The target is a TraR/DksA family transcriptional regulator from Undibacterium.

Target sequence: MTLTSAQYDVLKQKLDAMKRRIQEELKHRDPAQFAHIEIGDASIDDTLQHEAMSQYLHQHAEWEAVQRASARMAENIADVCKECGETIPFARLEVEPTAERCIRCQGELEADDRRLHLNTHSSM

Starting minibinder sequence: SRGLIKSLIKYLKEIIKELKEHPEKALEIADEVIKELQRYIEEAKGKNEEFASEVKFLKEIIEEWVKEPKGLAEAMINLIHPRILVYEHMLQ

This is the structural model for those sequences.
């Protein structure tokens, strides 16, 4: 493990804070998004249903990223790029605790996405 | 495995009913749900990984909440209601 004990504690605290935020989001449901489940009414239009599903899928993906980052910390590889094996600087992990790639490998992945198809969403 | 997904939906609707009727048993119910969700995950592996992953998400959240069980019945109901939508979508 190349992270110092203090750096490890900072990352653990940030990951724990992310876990708490996701859980708080899950505890607070918007009744309008799920009204058809509670009252058996299919009056919610397809757009609202797709938006609710998209929010849930984002929460799921984010939770999985936090779980993977926690496992990588337990295995002492949190600062090891999964693609090239180079060190992920603590400054990057401090901003993005779930990062699994160094800046170079992350940039290559994003460049490949742009070449493979037009993305109408921001790629920033 | 549409049958497995339909079985889980039915099970979770029963759990919501039990949590509403017996909120004081929420921790006991949560422990049983965790065990049952693990069985669904095991049956789904190798057959429907998307379903297994979604059930694992549900199970992991409940596992966190049993550690601090204040308000557990209401929290589980709020968690499970929208998850039924997810599983119903997978039947499409």
């Amino acid at each position: 493990m190349t992270l110092t004990s203090a750096q490890y504690d900072v990352l653990k605290q940030k990951l724990d804070a992310m876990k708490r935020r996701i859980q708080e989001e899950l505890k607070h449901r918007d009744p309008a998004q799920f009204a058809h489940i509670e009252i058996g009414d299919a009056s919610i239009d397809d757009t609202l249903q797709h938006e609710a599903m998209s929010q849930y899928l984002h929460q799921h993906a984010e939770w999985e990223a936090v779980q993977r980052a926690s496992a990588r910390m337990a295995e002492n590889i949190a600062d090891v790029c999964k693609e090239c094996g180079e060190t992920i600087p603590f400054a990057r992990l401090e901003v993005e605790p779930t990062a699994e790639r160094c800046i170079r490998c992350q940039g290559e992945l994003e460049a490949d996405d742009r070449r493979l198809h037009l993305n109408t969403h921001s790629s920033m | 495995s549409r049958g497995l997904i339909k079985s889980l939906i039915k099970y979770l609707k029963e759990i919501i009913k039990e949590l509403k009727e017996h909120p004081e048993k929420a921790l006991e119910i949560a422990d049983e749900v965790i065990k049952e969700l693990q069985r669904y995950i095991e049956e789904a592996k190798g057959k429907n990984e998307e379903f297994a992953s979604e059930v694992k998400f549900l199970k992991e959240i409940i596992e966190e909440w049993v550690k601090e069980p204040k308000g557990l019945a209401e929290a589980m109901i709020n968690l499970i209601h929208p998850r039924i939508l997810v599983y119903e979508h997978m039947l499409q």

All structures and binding outcomes here are computed predictions; none has been measured.

## Candidate 1: position 61

Substituting Ile61 to His, in the binder's third helix, is predicted to impair binding severely relative to the starting design, our initial reference. The isoleucine rests against target Leu26 and Trp63, whereas the variant cannot be placed reliably. A polar ring probably suits these hydrophobic neighbours poorly.

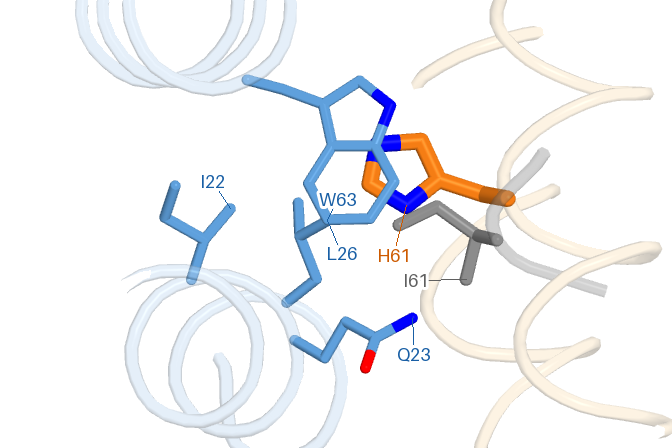
Ile61 to His near target Leu26 and Trp63, with the old side chain gray, the new one orange and target residues blue. Throughout, dashed lines are the polar contacts of just the one model drawn; the description keeps to bonds found in a majority of the models.

## Candidate 2: position 61

With Ile61 to Met, predicted affinity is much lower. Methionine keeps target Leu26 and Trp63 and reaches Gln23, but binder Phe57 loses target Gln59, and binder Ser53 its hydrogen bond to target Glu64. Hydrophobicity alone seems insufficient; isoleucine's compact, branched shape may matter too.

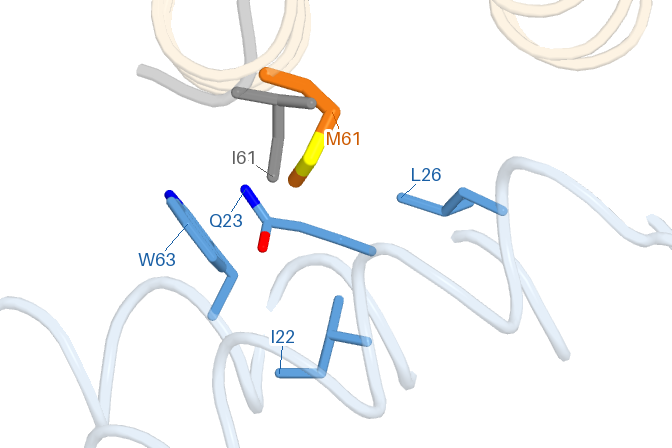
Ile61 to Met near target Gln23, Leu26 and Trp63.

## Candidate 3: position 57

Phe57 to Trp, also in the third helix, is expected to reduce affinity sharply. The larger ring keeps target Leu26, His60 and Trp63 and exchanges Gln59 for Tyr56. Binder Ser53 loses its hydrogen bonds to target His60, suggesting that the extra bulk disturbs the helix's seating.

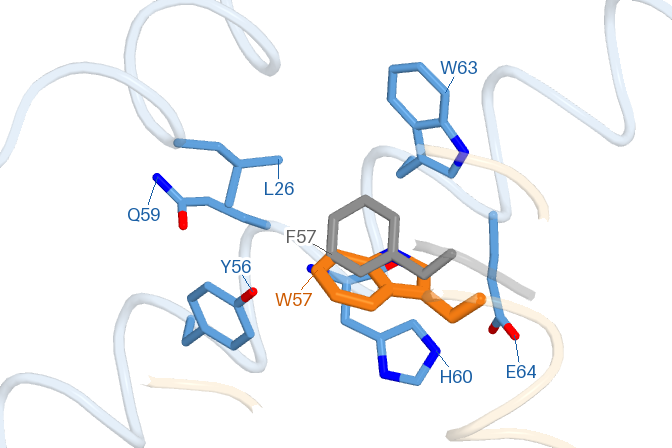
Phe57 to Trp among target Leu26, Tyr56, Gln59, His60 and Trp63.

## Candidate 4: position 82

In the fourth helix, Pro82 to Glu is predicted to be tolerated, with no real gain. Proline's contact with target Phe34 gives way to a salt bridge with Arg29 and packing against Tyr56. Losses elsewhere, including binder Leu79's contact with target Leu26, may offset these. The reference stands.

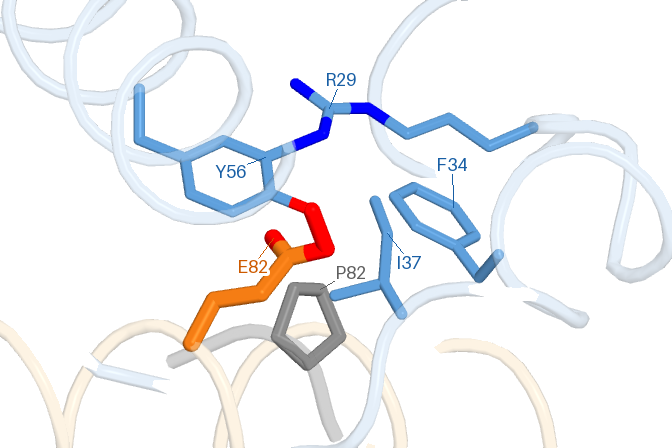
Pro82 to Glu near target Arg29, Phe34 and Tyr56.

## Candidate 5: positions 61, 79 and 81

When Ile61 to Val joins Leu79 to Tyr and His81 to Tyr in the fourth helix, the modelled interface deteriorates drastically, leaving no dependable pose. In the reference, binder Ile61 and Leu79 share target Leu26, while His81 meets target Glu38. Shrinking one partner of that leucine and enlarging the other may spoil the fit, though no substitution is isolated.

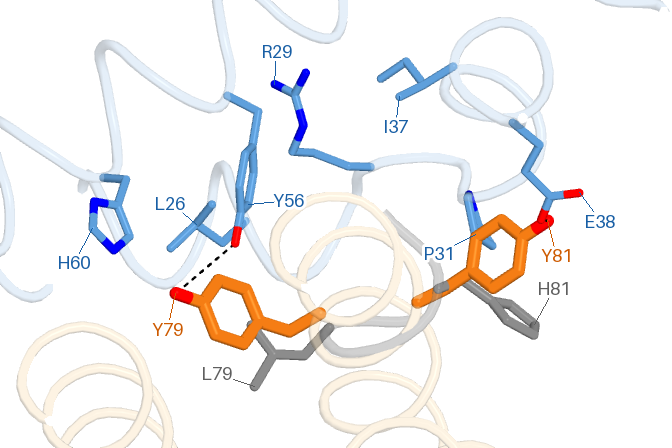
Leu79 to Tyr and His81 to Tyr near target Leu26, Arg29, Glu38 and Tyr56.

## Candidate 6: positions 65, 81 and 82

Combining Trp65 to Phe, His81 to Ser and Pro82 to Gly is predicted to improve binding. In the third helix, Phe65 gives up tryptophan's hydrogen bond to target Gln23 but still lies against Gln23 and Lys27, and adds Leu26. Binder Ser81 meets target Pro31 instead of Glu38, and Gly82 leaves target Phe34, only grazing Pro31 and Tyr56. Smaller side chains may let the helices settle better, but the credit cannot be divided. All three substitutions enter the reference.

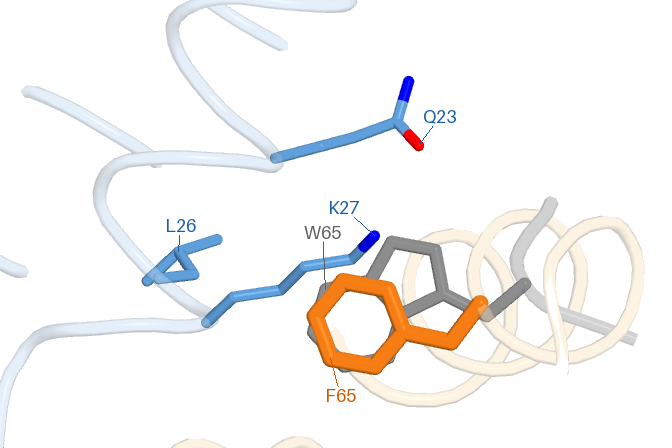
Trp65 to Phe beside target Gln23, Leu26 and Lys27.

## Candidate 7: positions 68, 81 and 86

Predicted affinity is essentially unchanged by Glu68 to Arg, Ser81 to Gly and Val86 to Leu. Loop residue 68 trades a salt bridge with target Lys27 for an unfavourable approach to Arg20, and Gly81 loses target Pro31. In the fourth helix, Leu86 keeps target Met53 and swaps Tyr56 for Leu57. These contacts may be dispensable, or the effects may cancel. Nothing is carried forward.

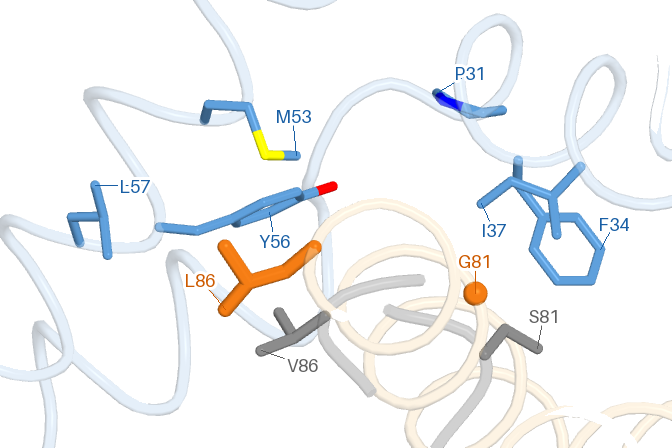
Val86 to Leu and Ser81 to Gly with target Pro31, Met53, Tyr56 and Leu57.

## Candidate 8: position 83

Arg83 to Ala, in the fourth helix, is expected to enhance affinity. Arginine only brushes target Tyr56 and His60, whereas alanine sits against Tyr56. Binder Phe57 gains target Tyr56 and Gln59 while releasing Leu26, and binder Ser53 loses some hydrogen bonding. Removing a long, charged side chain plausibly lets the tyrosine pack more snugly. Ala83 joins the reference.

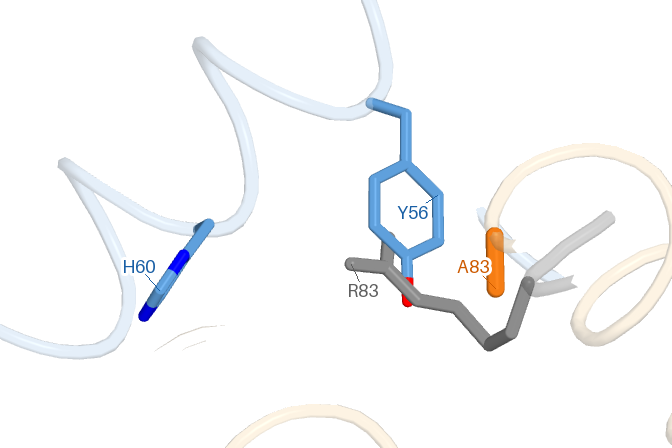
Arg83 to Ala beside target Tyr56 and His60.

## Candidate 9: positions 57, 58 and 60

Together, Phe57 to Tyr, Leu58 to Ile and Glu60 to Leu, all in the third helix, are predicted to be highly damaging. Tyr57 hydrogen-bonds to the backbone of target His60 but loses Gln59, while Ile58 leans more firmly on target Tyr56. Leu60 cannot make glutamate's hydrogen bond to target Trp63. Binder Ile61 also leaves target Leu26, so the new contacts apparently come at the expense of central ones.

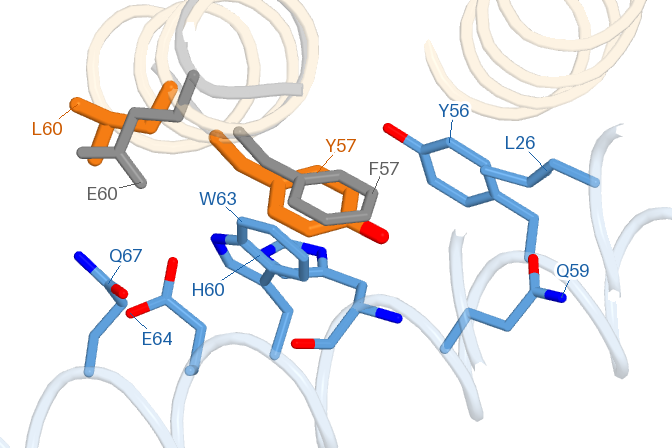
Phe57 to Tyr and Glu60 to Leu near target Tyr56, Gln59, His60 and Trp63.

## Candidate 10: positions 58, 74 and 83

Leu58 to Ile, Glu74 to Ile and Ala83 to Phe give a much lower predicted affinity. Binder residue 58 remains marginal, residue 74 in the fourth helix acquires a contact with target Pro31, and Phe83 still meets target Tyr56. Binder Ser53 and Ile61 lose target His60 and Leu26, respectively. Renewed bulk at 83 is one possible cause.

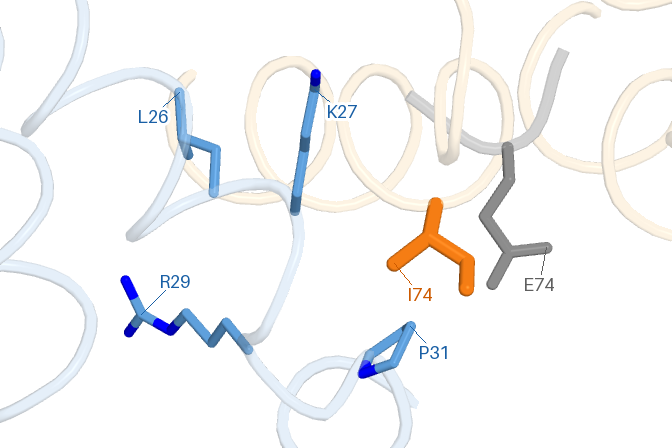
Glu74 to Ile near target Lys27, Arg29 and Pro31.

## Candidate 11: positions 57, 74 and 82

The modelled interface deteriorates severely with Phe57 to Asp, Glu74 to Gln and Gly82 to Asp, and the binder's placement becomes uncertain. Binder Glu74 and Gly82 had little or no contact, whereas Phe57 engaged target Tyr56, Gln59, His60 and Trp63. Putting a carboxylate among those rings is the likeliest problem, though it is not tested alone.

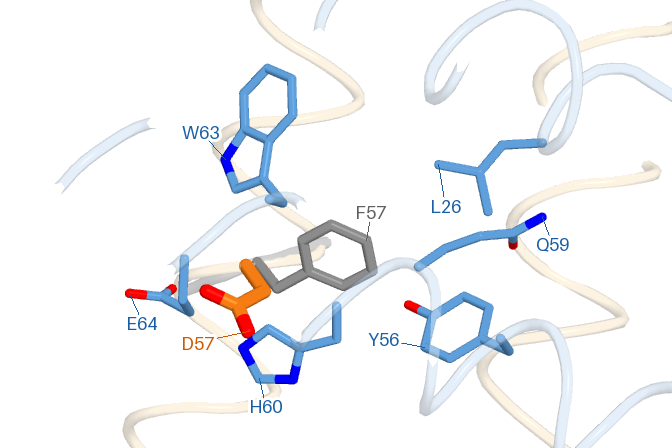
Phe57 to Asp, laid onto the reference pose, near target Tyr56, Gln59, His60 and Trp63.

## Candidate 12: positions 54, 61 and 78

Glu54 to Lys, Ile61 to Lys and Asn78 to Tyr are predicted to impair binding greatly. No trustworthy complex emerges. In the reference, Glu54 in the third helix hydrogen-bonds to target His60, and Asn78 in the fourth to the backbone of target Lys27. Both bonds are put at risk, and a charge at hydrophobic position 61 is probably costly too.

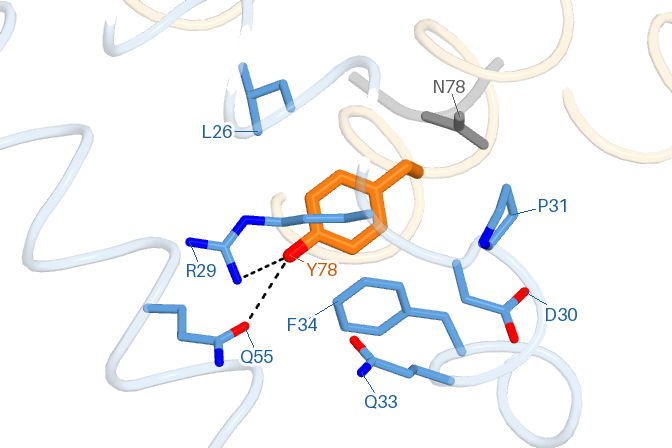
Asn78 to Tyr near target Leu26, Arg29, Pro31 and Phe34.

## Candidate 13: position 54

Glu54 to Gln leaves predicted affinity about level, and the reference stays. Glutamine preserves both the hydrogen bond and the packing with target His60, so the negative charge appears unnecessary.

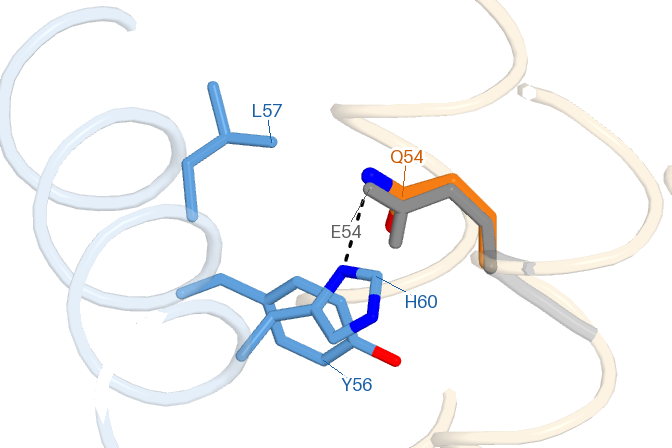
Glu54 to Gln near target Tyr56, Leu57 and His60.

## Candidate 14: position 43

Glu43 to Ala, in the second helix, is predicted to be neutral and is not kept. Neither side chain makes lasting contact with the target, which fits a position outside the interface.

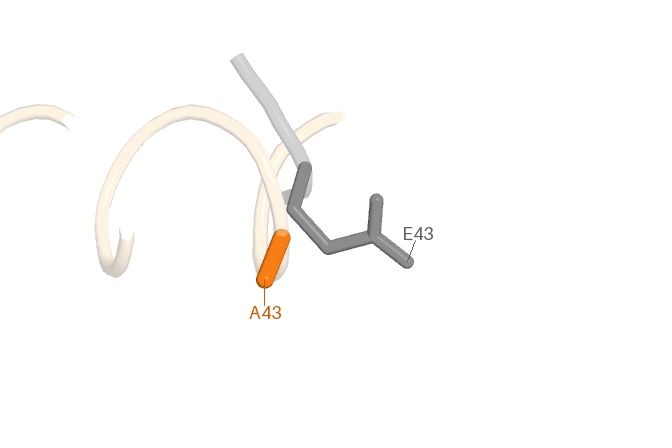
Glu43 to Ala, with no target residue near enough to draw.

## Candidate 15: positions 64, 78 and 85

With Glu64 to Asp, Asn78 to Ile and Leu85 to Met, predicted affinity is lower. In the third helix, the shorter Asp64 hydrogen-bonds to target Gln23 but loses Trp63. Ile78 stays against target Lys27 and Arg29 without the backbone hydrogen bond. In the fourth helix, Met85 extends beyond target Gln49 to Phe34, His36 and Ala52, but this wider packing apparently does not compensate.

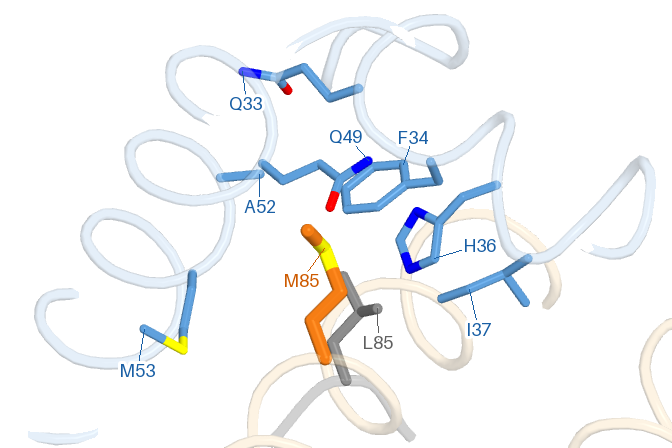
Leu85 to Met among target Phe34, His36, Gln49 and Ala52.

## Candidate 16: positions 57, 64 and 74

Phe57 to Gly, Glu64 to Gln and Glu74 to Trp are expected to reduce affinity steeply. The prediction settles on no convincing arrangement. Glycine removes the ring facing target His60 and Trp63 and may destabilize the helix. That seems more disruptive than neutralizing binder Glu64 or enlarging the previously unengaged residue 74, but the effects cannot be separated.

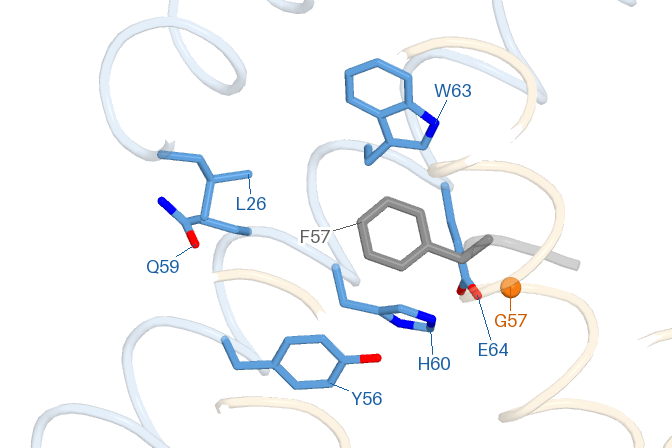
Phe57 to Gly near target Tyr56, Gln59, His60 and Trp63.

## Candidate 17: positions 64, 83 and 86

Introducing Glu64 to Thr, Ala83 to Tyr and Val86 to Ile is predicted to be very damaging. Thr64 keeps target Gln23 and Trp63, Tyr83 keeps target Tyr56, and Ile86 adds target Met53. These contacts hardly explain the result. Binder Phe57 does lose target Tyr56, however, which would fit crowding by a large residue at 83.

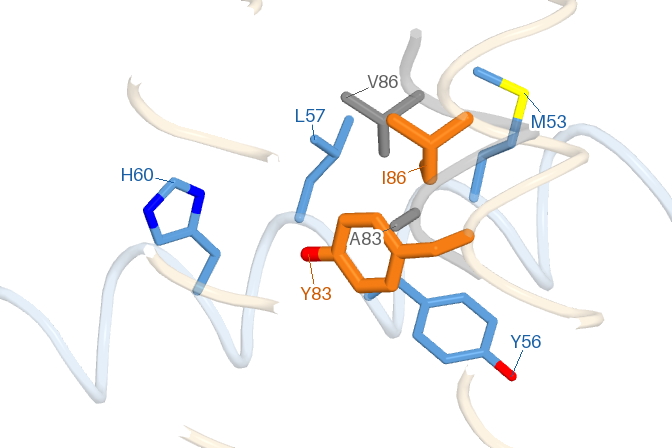
Val86 to Ile and Ala83 to Tyr beside target Met53, Tyr56 and Leu57.

## Candidate 18: positions 53, 57 and 79

Predicted affinity is far lower with Ser53 to Glu, Phe57 to Tyr and Leu79 to Ile. In the third helix, Glu53 forfeits serine's hydrogen bond to target His60 and brings a like charge near target Glu64. Tyr57 again loses target Gln59, while Ile79 keeps target Leu26 and adds Tyr56. Repulsion and the extra hydroxyl may both contribute.

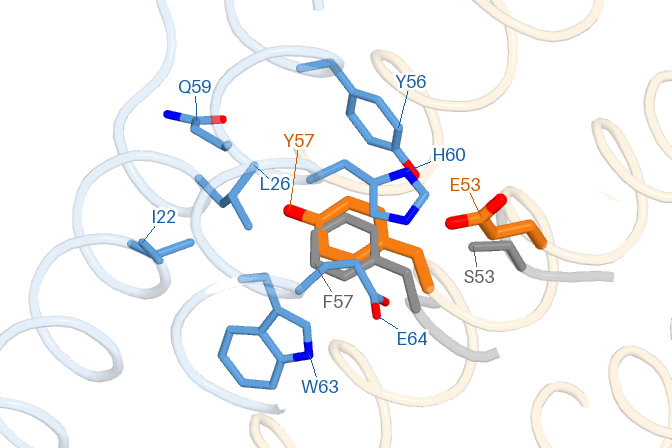
Phe57 to Tyr and Ser53 to Glu near target Gln59, His60, Trp63 and Glu64.

## Candidate 19: position 61

Ile61 to Thr is predicted to impair binding. Threonine retains the branching but is smaller and polar; it loses target Trp63 and scarcely reaches Leu26. The position seems to need isoleucine's nonpolar volume as well as its shape.

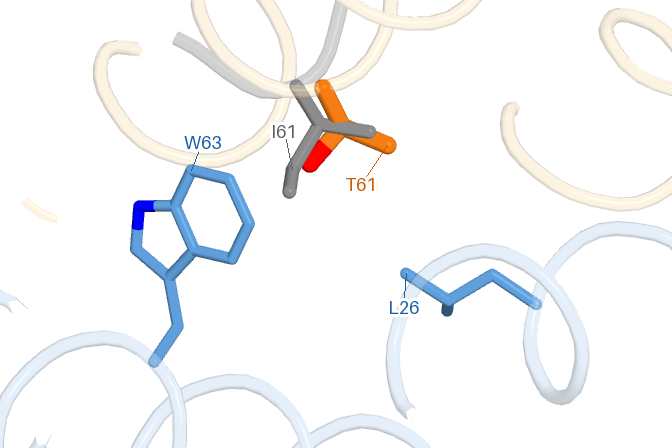
Ile61 to Thr beside target Leu26 and Trp63.

## What the predictions favor

The best design is candidate 8, carrying Trp65 to Phe, His81 to Ser, Pro82 to Gly and Arg83 to Ala. Its interface is confidently modelled, and its predicted affinity is much higher than the starting design's.

Final sequence: SRGLIKSLIKYLKEIIKELKEHPEKALEIADEVIKELQRYIEEAKGKNEEFASEVKFLKEIIEEFVKEPKGLAEAMINLISGAILVYEHMLQ

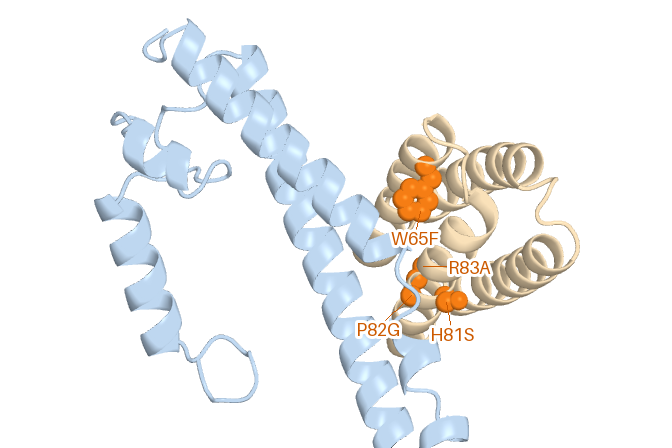
The final complex, with the target pale blue, the binder pale orange and side chains differing from the start as orange spheres.

The predictions favor closely fitted hydrophobic side chains against target Leu26, Tyr56, His60 and Trp63. On the binder, that means phenylalanine at 57 and isoleucine at 61, where every candidate with a replacement fares worse, supported by Leu79. Alanine is favored at 83, facing target Tyr56. Phe65, Ser81 and Gly82 are supported only as a group, while binder Leu85, Val86 and His89 extend the packing to target Gln49, Leu57 and Met53.

Around this core, the models favor hydrogen-bonding side chains: binder Ser53 and either Glu54 or Gln54 for target His60, binder Glu60 for target Trp63, and binder Asn78 for the backbone of target Lys27. They argue against a changed size or added polarity at binder positions 57 and 61 and, less directly, against large rings at 83 or a negative charge at 53. Extra peripheral contacts bring no predicted benefit when the central packing suffers.